The starting design was a 112-residue nanobody modelled against the C-terminal region of bacterial D,D-heptose 1,7-bisphosphate phosphatase. All structures and effects on binding described here were predicted by computation, and none was measured.

Target sequence: MWRTAKGGERLSEKKARPAVFLDRDGVINVDPVEFVTRPEELQLIPSSAEAIARFNAAGVPVIVCSNQSGVARGLYTMQTLEQISERLQQMLGEYGARIDAFYYCPHDDADNCDCRKPRPGLLLRAAQAHGIALERSVFVGDSWRDIVAGRAARVKTVLVLSGHVKPEMLDSAEIQQHPPDHVAPDLQGAAEWILHQVNSCE

Starting nanobody: EVQLVESGGGLVQAGGSLRLSCVASGINSNIRYMAWYRQPPGNERDWVATITRWGISYADSVKGRFTVSRDNAKNTLYLQMNSLEPEDTATYYCWDILRNIWGQGTLVTVSS

The two are predicted to dock like this:
Amino acid sequence: MWRTAKGGERLSEKKARPAVFLDRDGVINVDPVEFVTRPEELQLIPSSAEAIARFNAAGVPVIVCSNQSGVARGLYTMQTLEQISERLQQMLGEYGARIDAFYYCPHDDADNCDCRKPRPGLLLRAAQAHGIALERSVFVGDSWRDIVAGRAARVKTVLVLSGHVKPEMLDSAEIQQHPPDHVAPDLQGAAEWILHQVNSCE
Amino acid sequence: EVQLVESGGGLVQAGGSLRLSCVASGINSNIRYMAWYRQPPGNERDWVATITRWGISYADSVKGRFTVSRDNAKNTLYLQMNSLEPEDTATYYCWDILRNIWGQGTLVTVSS
Repeated sequence: MWRTAKGGERLSEKKARPAVFLDRDGVINVDPVEFVTRPEELQLIPSSAEAIARFNAAGVPVIVCSNQSGVARGLYTMQTLEQISERLQQMLGEYGARIDAFYYCPHDDADNCDCRKPRPGLLLRAAQAHGIALERSVFVGDSWRDIVAGRAARVKTVLVLSGHVKPEMLDSAEIQQHPPDHVAPDLQGAAEWILHQVNSCE
Repeated sequence: EVQLVESGGGLVQAGGSLRLSCVASGINSNIRYMAWYRQPPGNERDWVATITRWGISYADSVKGRFTVSRDNAKNTLYLQMNSLEPEDTATYYCWDILRNIWGQGTLVTVSS
């Protein structure tokens, strides 16, 4: 009997596990000028799919955390967003890769929600739902918002330059106050560093 | 505008050493935010080392054997490679992070 938890504090034979958290646009798929509004607009970054397959092979959960304010702006629905996610899974499957869960914030700034990055709400919800040790995890994004969100959740952060983000962002006030733990050209270029972080206790 | 030129590659026996150079040229060239990557034959580029204002970091496979340094007066980034192994065989590239510019690469071959 390896699980004898009582009320209040829980005891478990298995401790919380690390994960790789990913922004979607500019990390997994080519960053759109404005929004991906239909499944057929999605353009995969093939080297990102190869990196995700490596994370899958290492047994590390891969979880998407993405702002999708196009929903609040009426550009597409939550149902359309689900269809886009299903299309992404199909394209990744051609590379032997898979996303384990998707977390989206459908809000705009005016909604004053707790999940829109740079707020950490998506990371916190995913960690609670999947038993993730955030301090042993990595969040990869292409924007200062991703870095600030990851740091607020105490997740190690990687900034990739594969989105619309310009290299000059490294000198921005936001990044200077909240530096990323690693910088890479794209997700594939970060993969070895990421695996080192998430496997350091094994 | 800004150009990066790697040099110092070649054939070396296992256990040997090489020093790679990456010379940055052009107006406003700067070597404060730089990285080394390598591409083994038939494989993807792999991260080797990064130097920024926040510090220097190395891939596990090269820690203790490789050292990054720079000479600001010569605008040159170095990779000192010691205790070379056949698995280190690759084309080595330097990357200017701020400008997102890559060099053309220098081939390192480590024979057993």

Residues are numbered sequentially along each chain, without an antibody numbering scheme. In CDR3, Trp95 lay against target Leu161, Val183, Ala184 and Pro185, Ile97 against target Val183, and Leu98 against target Leu170. In CDR2, Arg53 met target Gln176, while Trp54 covered target Ile175, Pro179 and Pro180. Framework residues Tyr37, Trp47, Asp60 and Trp102 extended the interface. Each mutant was built on and compared with the incumbent, the best design up to that point.

Changing Trp95 to Tyr greatly reduced predicted binding. The indole had bridged target Leu161 and the stretch from Val183 to Pro185, whereas the mutant could not be placed reliably. The smaller ring may have covered too little of this nonpolar patch.

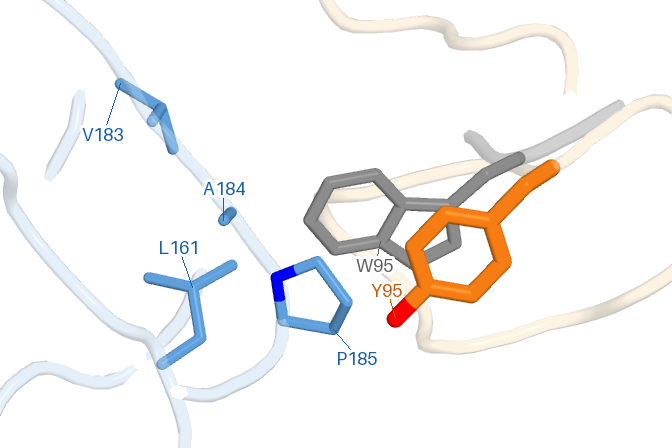
Trp95 to Tyr, with the old side chain gray, the new one orange, and target Leu161, Val183, Ala184 and Pro185 blue. Each close-up shows one of several predicted models, with close polar atoms joined by dashes; the description keeps to bonds found in a majority of the models.

Asn100 to Gln, in CDR3, improved predicted binding, and the mutant became the incumbent. Asparagine had only grazed target Leu161 and Pro167. Glutamine rested against both and hydrogen-bonded to the Leu161 backbone, probably because its extra methylene supplied the reach. Elsewhere, Arg53 gained a hydrogen bond to target Gln176, and Trp95 lost contact with target Val183.

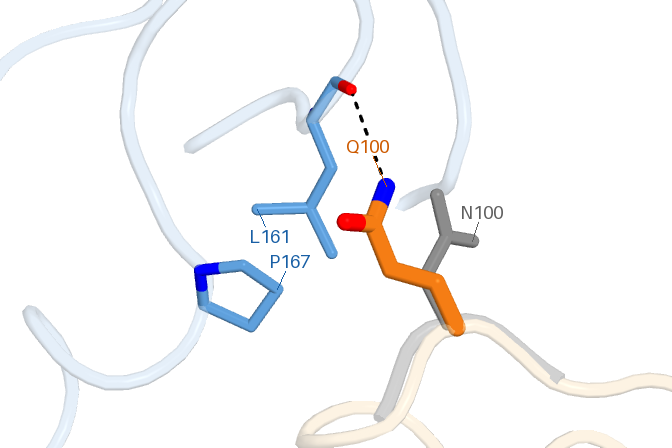
Asn100 to Gln beside target Leu161 and Pro167.

Leu98 to Val gave a poorer predicted binder. The shorter, beta-branched side chain met target Pro167 instead of Leu170. Ile97 also parted from target Val183 and Gln100 from target Pro167, suggesting that the surrounding loop had been disturbed.

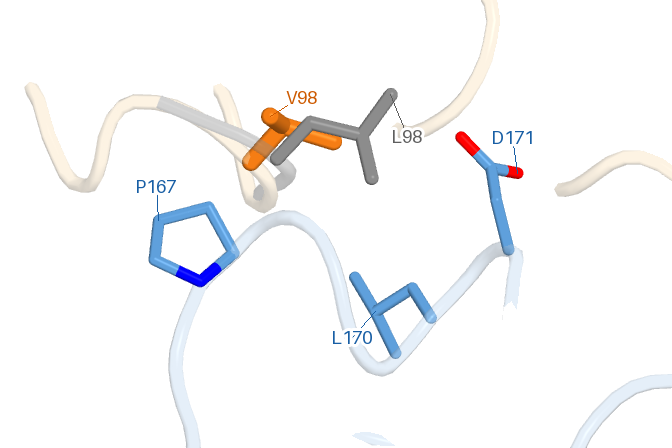
Leu98 to Val with target Pro167, Leu170 and Asp171.

Arg32 to Lys, in CDR1, left predicted binding essentially unchanged, and the incumbent kept arginine. Both residues formed a salt bridge with target Asp171, so either positive group appeared to serve, although the hydrogen bond from Arg53 to target Gln176 was lost.

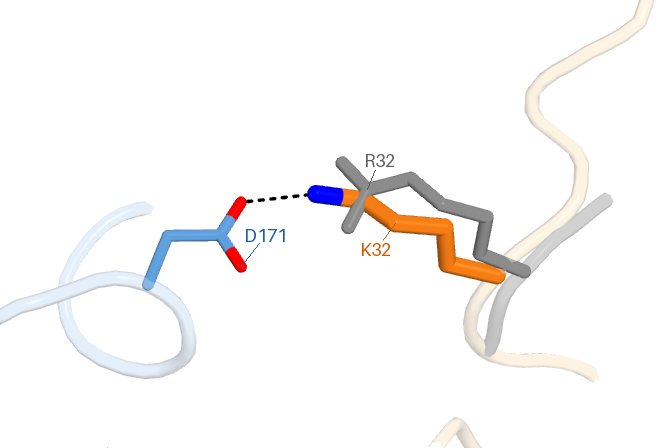
Arg32 to Lys near target Asp171.

With Gln100 changed to Glu, the nanobody was expected to be a much weaker binder. No dependable arrangement replaced the one in which glutamine met target Leu161 and Pro167. Glutamate has nearly the same shape but is charged and lacks a side-chain hydrogen-bond donor, which may make it a poor partner for the backbone there.

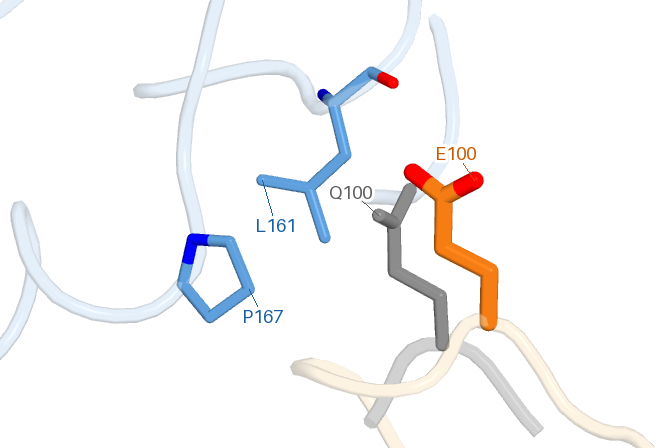
Gln100 to Glu with target Leu161 and Pro167.

Trp54 to Tyr sharply reduced predicted binding. Tryptophan had spread across target Ile175, Pro179 and Pro180, and with tyrosine the binding mode became uncertain. Proline rings stack well on aromatic faces, so the broader indole plausibly suited this site better.

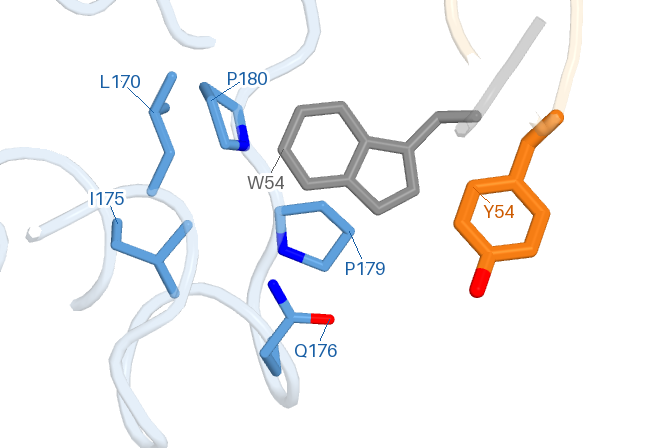
Trp54 to Tyr, overlaid on the earlier design's pose, with target Leu170, Ile175, Gln176, Pro179 and Pro180.

The Ile97 to Leu mutant was a poorer predicted binder. Both isomers touched target Val183, and the contacts did not explain the difference.

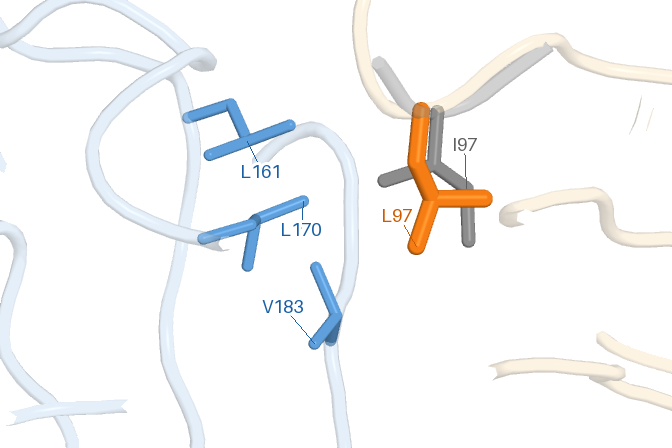
Ile97 to Leu among target Leu161, Leu170 and Val183.

Changing Leu98 to Ala reduced predicted binding. Where leucine had leaned on target Leu170, the methyl group only brushed that residue and target Pro167. Together with the valine result, this suggested that the position benefited from a longer nonpolar side chain.

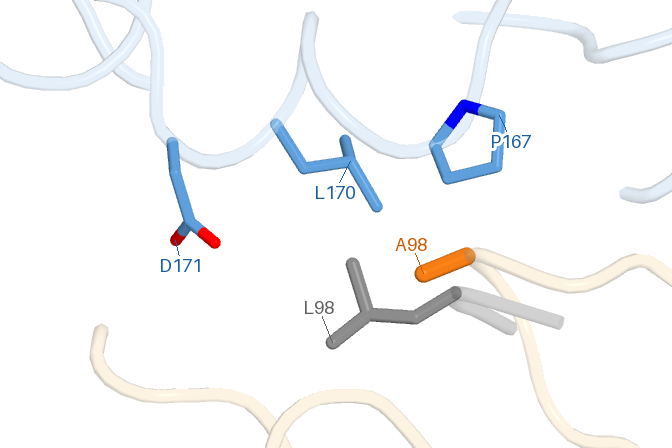
Leu98 to Ala with target Pro167, Leu170 and Asp171.

Gln100 to Trp produced a far poorer predicted binder. The complex was too uncertain for new contacts to be assigned. A bulky, rigid ring presumably could not reproduce the fit of the slender amide against target Leu161 and Pro167.

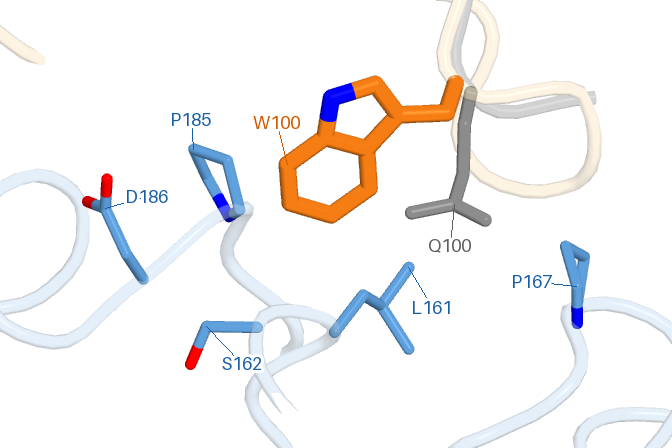
Gln100 to Trp with target Leu161, Ser162, Pro167, Pro185 and Asp186.

For Gln100 to Ile, predicted binding was greatly reduced, and no reliable placement emerged. The isoleucine side chain cannot make glutamine's hydrogen bond to the backbone of target Leu161. Across the variants at this position, a neutral amide of sufficient length seemed more useful than hydrophobic bulk.

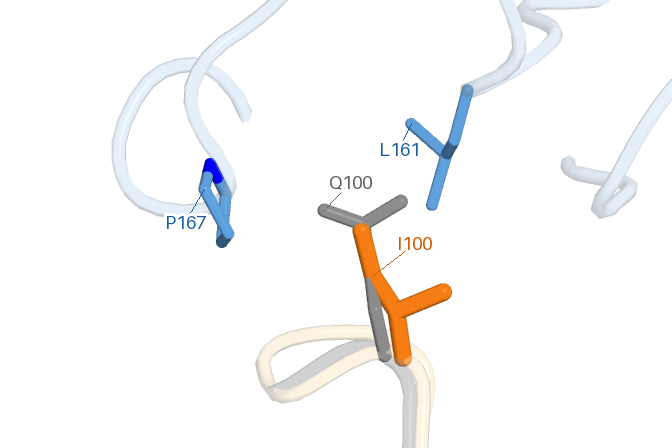
Gln100 to Ile beside target Leu161 and Pro167.

Thr52 to Leu, in CDR2, gave a better predicted binder, which became the incumbent with Gln100 retained. Threonine had made no consistent contact, whereas leucine reached target Val183, probably helping to bury that nonpolar strand residue. Trp54 also gained a hydrogen bond to the backbone of target Pro180.

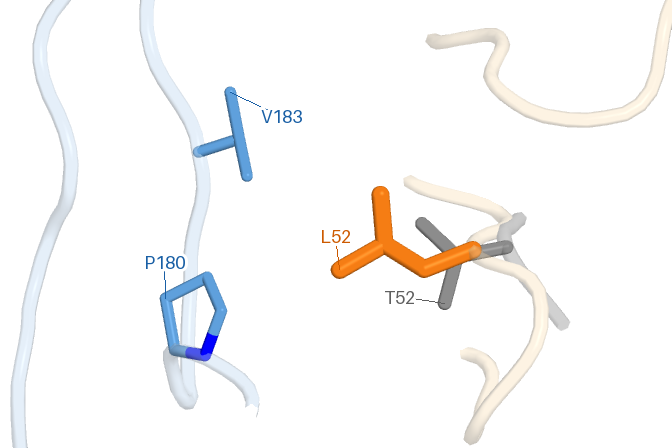
Thr52 to Leu with target Pro180 and Val183.

The Leu52 to His mutant was expected to be a far weaker binder. Leucine had sat against target Val183, but the mutant's position on the target was unresolved. As with threonine, a more polar side chain appeared less suited to the valine.

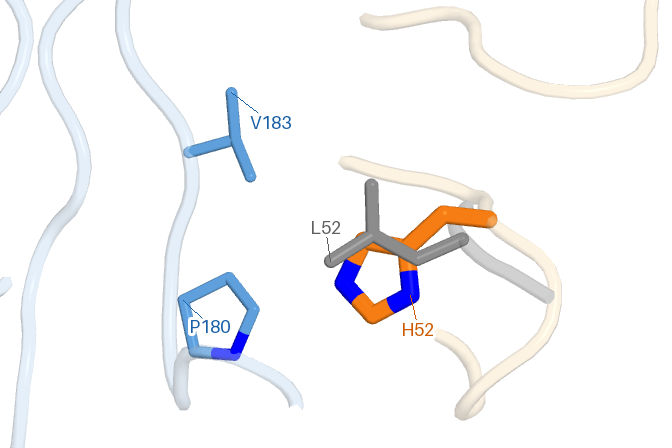
Leu52 to His near target Pro180 and Val183.

Changing Arg53 to Ser improved predicted binding, and the edit joined Leu52 and Gln100 in the incumbent. By this stage arginine had formed both a salt bridge with target Asp171 and a hydrogen bond to target Gln176, of which serine kept only the latter. Framework Asp46 came against target Glu192, a like charge. Tyr37 lost its hydrogen bond to the backbone of target Gly189, while Leu98 and Gln100 no longer rested on target Leu170 and Leu161, respectively. These changes did not readily explain the gain, although a short side chain may be less costly to immobilize.

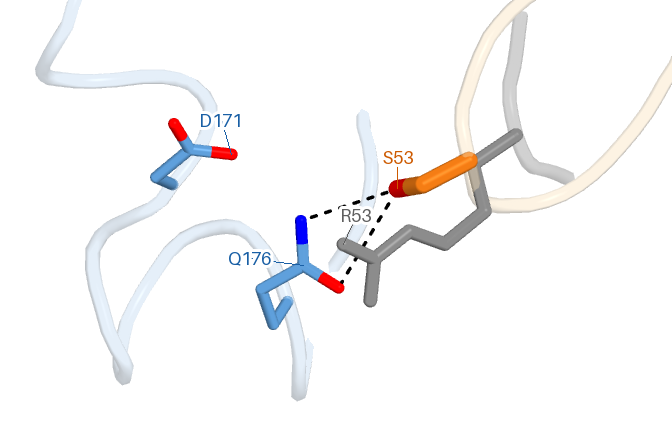
Arg53 to Ser with target Asp171 and Gln176.

Ser53 to Leu reduced predicted binding. The hydrogen bond to target Gln176 disappeared, and leucine only skimmed that residue and target Asp171, a polar pair unlikely to favor a hydrocarbon. Among other shifts, Trp54 exchanged target Ile175 for Leu170, Ile97 regained target Val183, and Tyr37 recovered its bond to target Gly189.

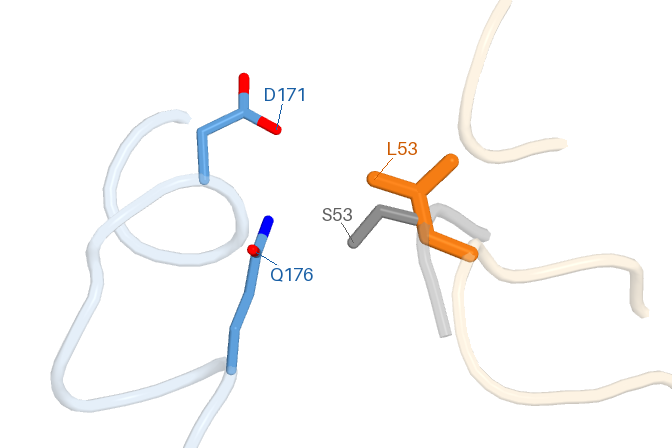
Ser53 to Leu beside target Asp171 and Gln176.

Tyr33 to Gly, in CDR1, yielded a much poorer predicted binder. In the incumbent, tyrosine lay against target Leu170 and Asp171 and hydrogen-bonded to the latter, while glycine made no lasting contact. Ser53 also lost its bond to target Gln176, and Gln100 moved from target Pro167 to Leu161. Restored contacts, including that of Leu98 with target Leu170, apparently could not make up for the missing ring and hydroxyl.

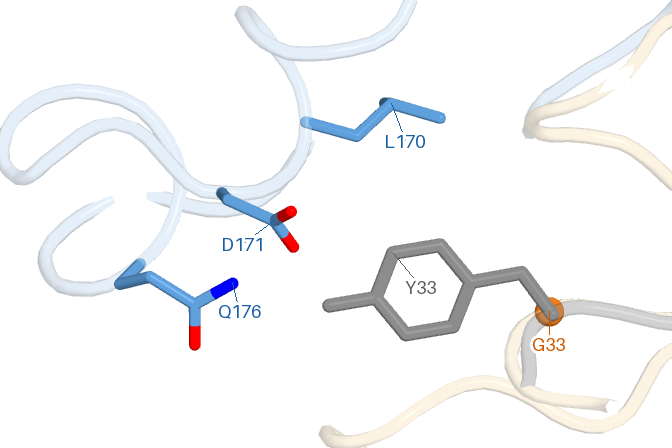
Tyr33 to Gly with target Leu170, Asp171 and Gln176.

With Ser53 changed to Pro, predicted binding was greatly reduced. Proline did not engage the target consistently, and serine's hydrogen bond to target Gln176 was lost, although Tyr33 formed one to that residue. Since leucine also lacked this bond but cost less, proline may additionally have strained the CDR2 backbone.

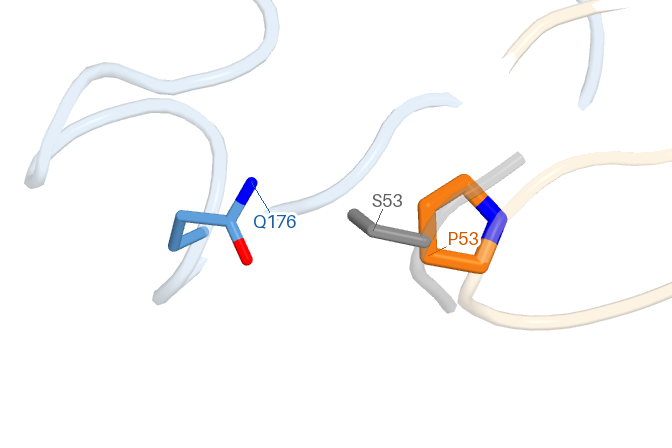
Ser53 to Pro near target Gln176.

The best design overall combined Thr52 to Leu, Arg53 to Ser and Asn100 to Gln. It was expected to be a much stronger binder than the starting nanobody, and its interface was modelled with confidence.

Final nanobody: EVQLVESGGGLVQAGGSLRLSCVASGINSNIRYMAWYRQPPGNERDWVATILSWGISYADSVKGRFTVSRDNAKNTLYLQMNSLEPEDTATYYCWDILRQIWGQGTLVTVSS

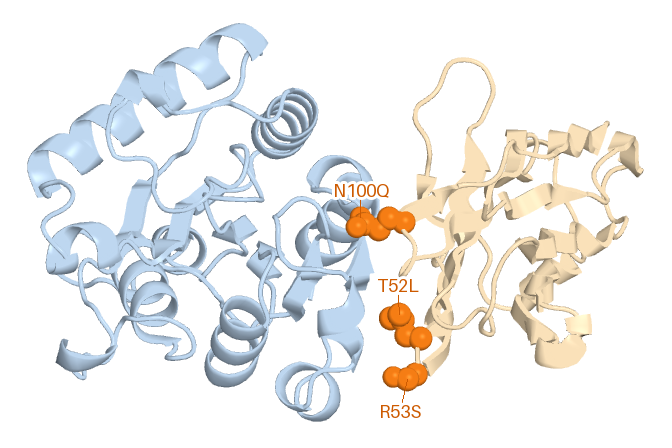
The final complex, with the target pale blue, the binder pale orange, and the side chains that differ from the start as orange spheres.

Against this target, the predictions favored broad aromatic side chains on two nonpolar patches: Trp54 on target Ile175, Pro179 and Pro180, and Trp95 on target Leu161, Ala184 and Pro185. They also favored an aliphatic Leu52 against target Val183, and retention of Ile97 and Leu98, although Ile97 made no steady contact in the final model. At the polar edge, the preferred residues were Tyr33 and a positive residue at binder position 32 for target Asp171, and a small hydrogen-bonding Ser53 for target Gln176. Binder position 100 did best with neutral glutamine, which ended against target Pro167. Framework Glu44, Trp47, Asp60 and Trp102 also met the target but were not varied. The predictions disfavored tyrosine in place of Trp54 or Trp95, polar residues at binder position 52, leucine or proline at 53, shorter side chains at 98, removal of the ring at 33, and acidic or hydrophobic residues at 100.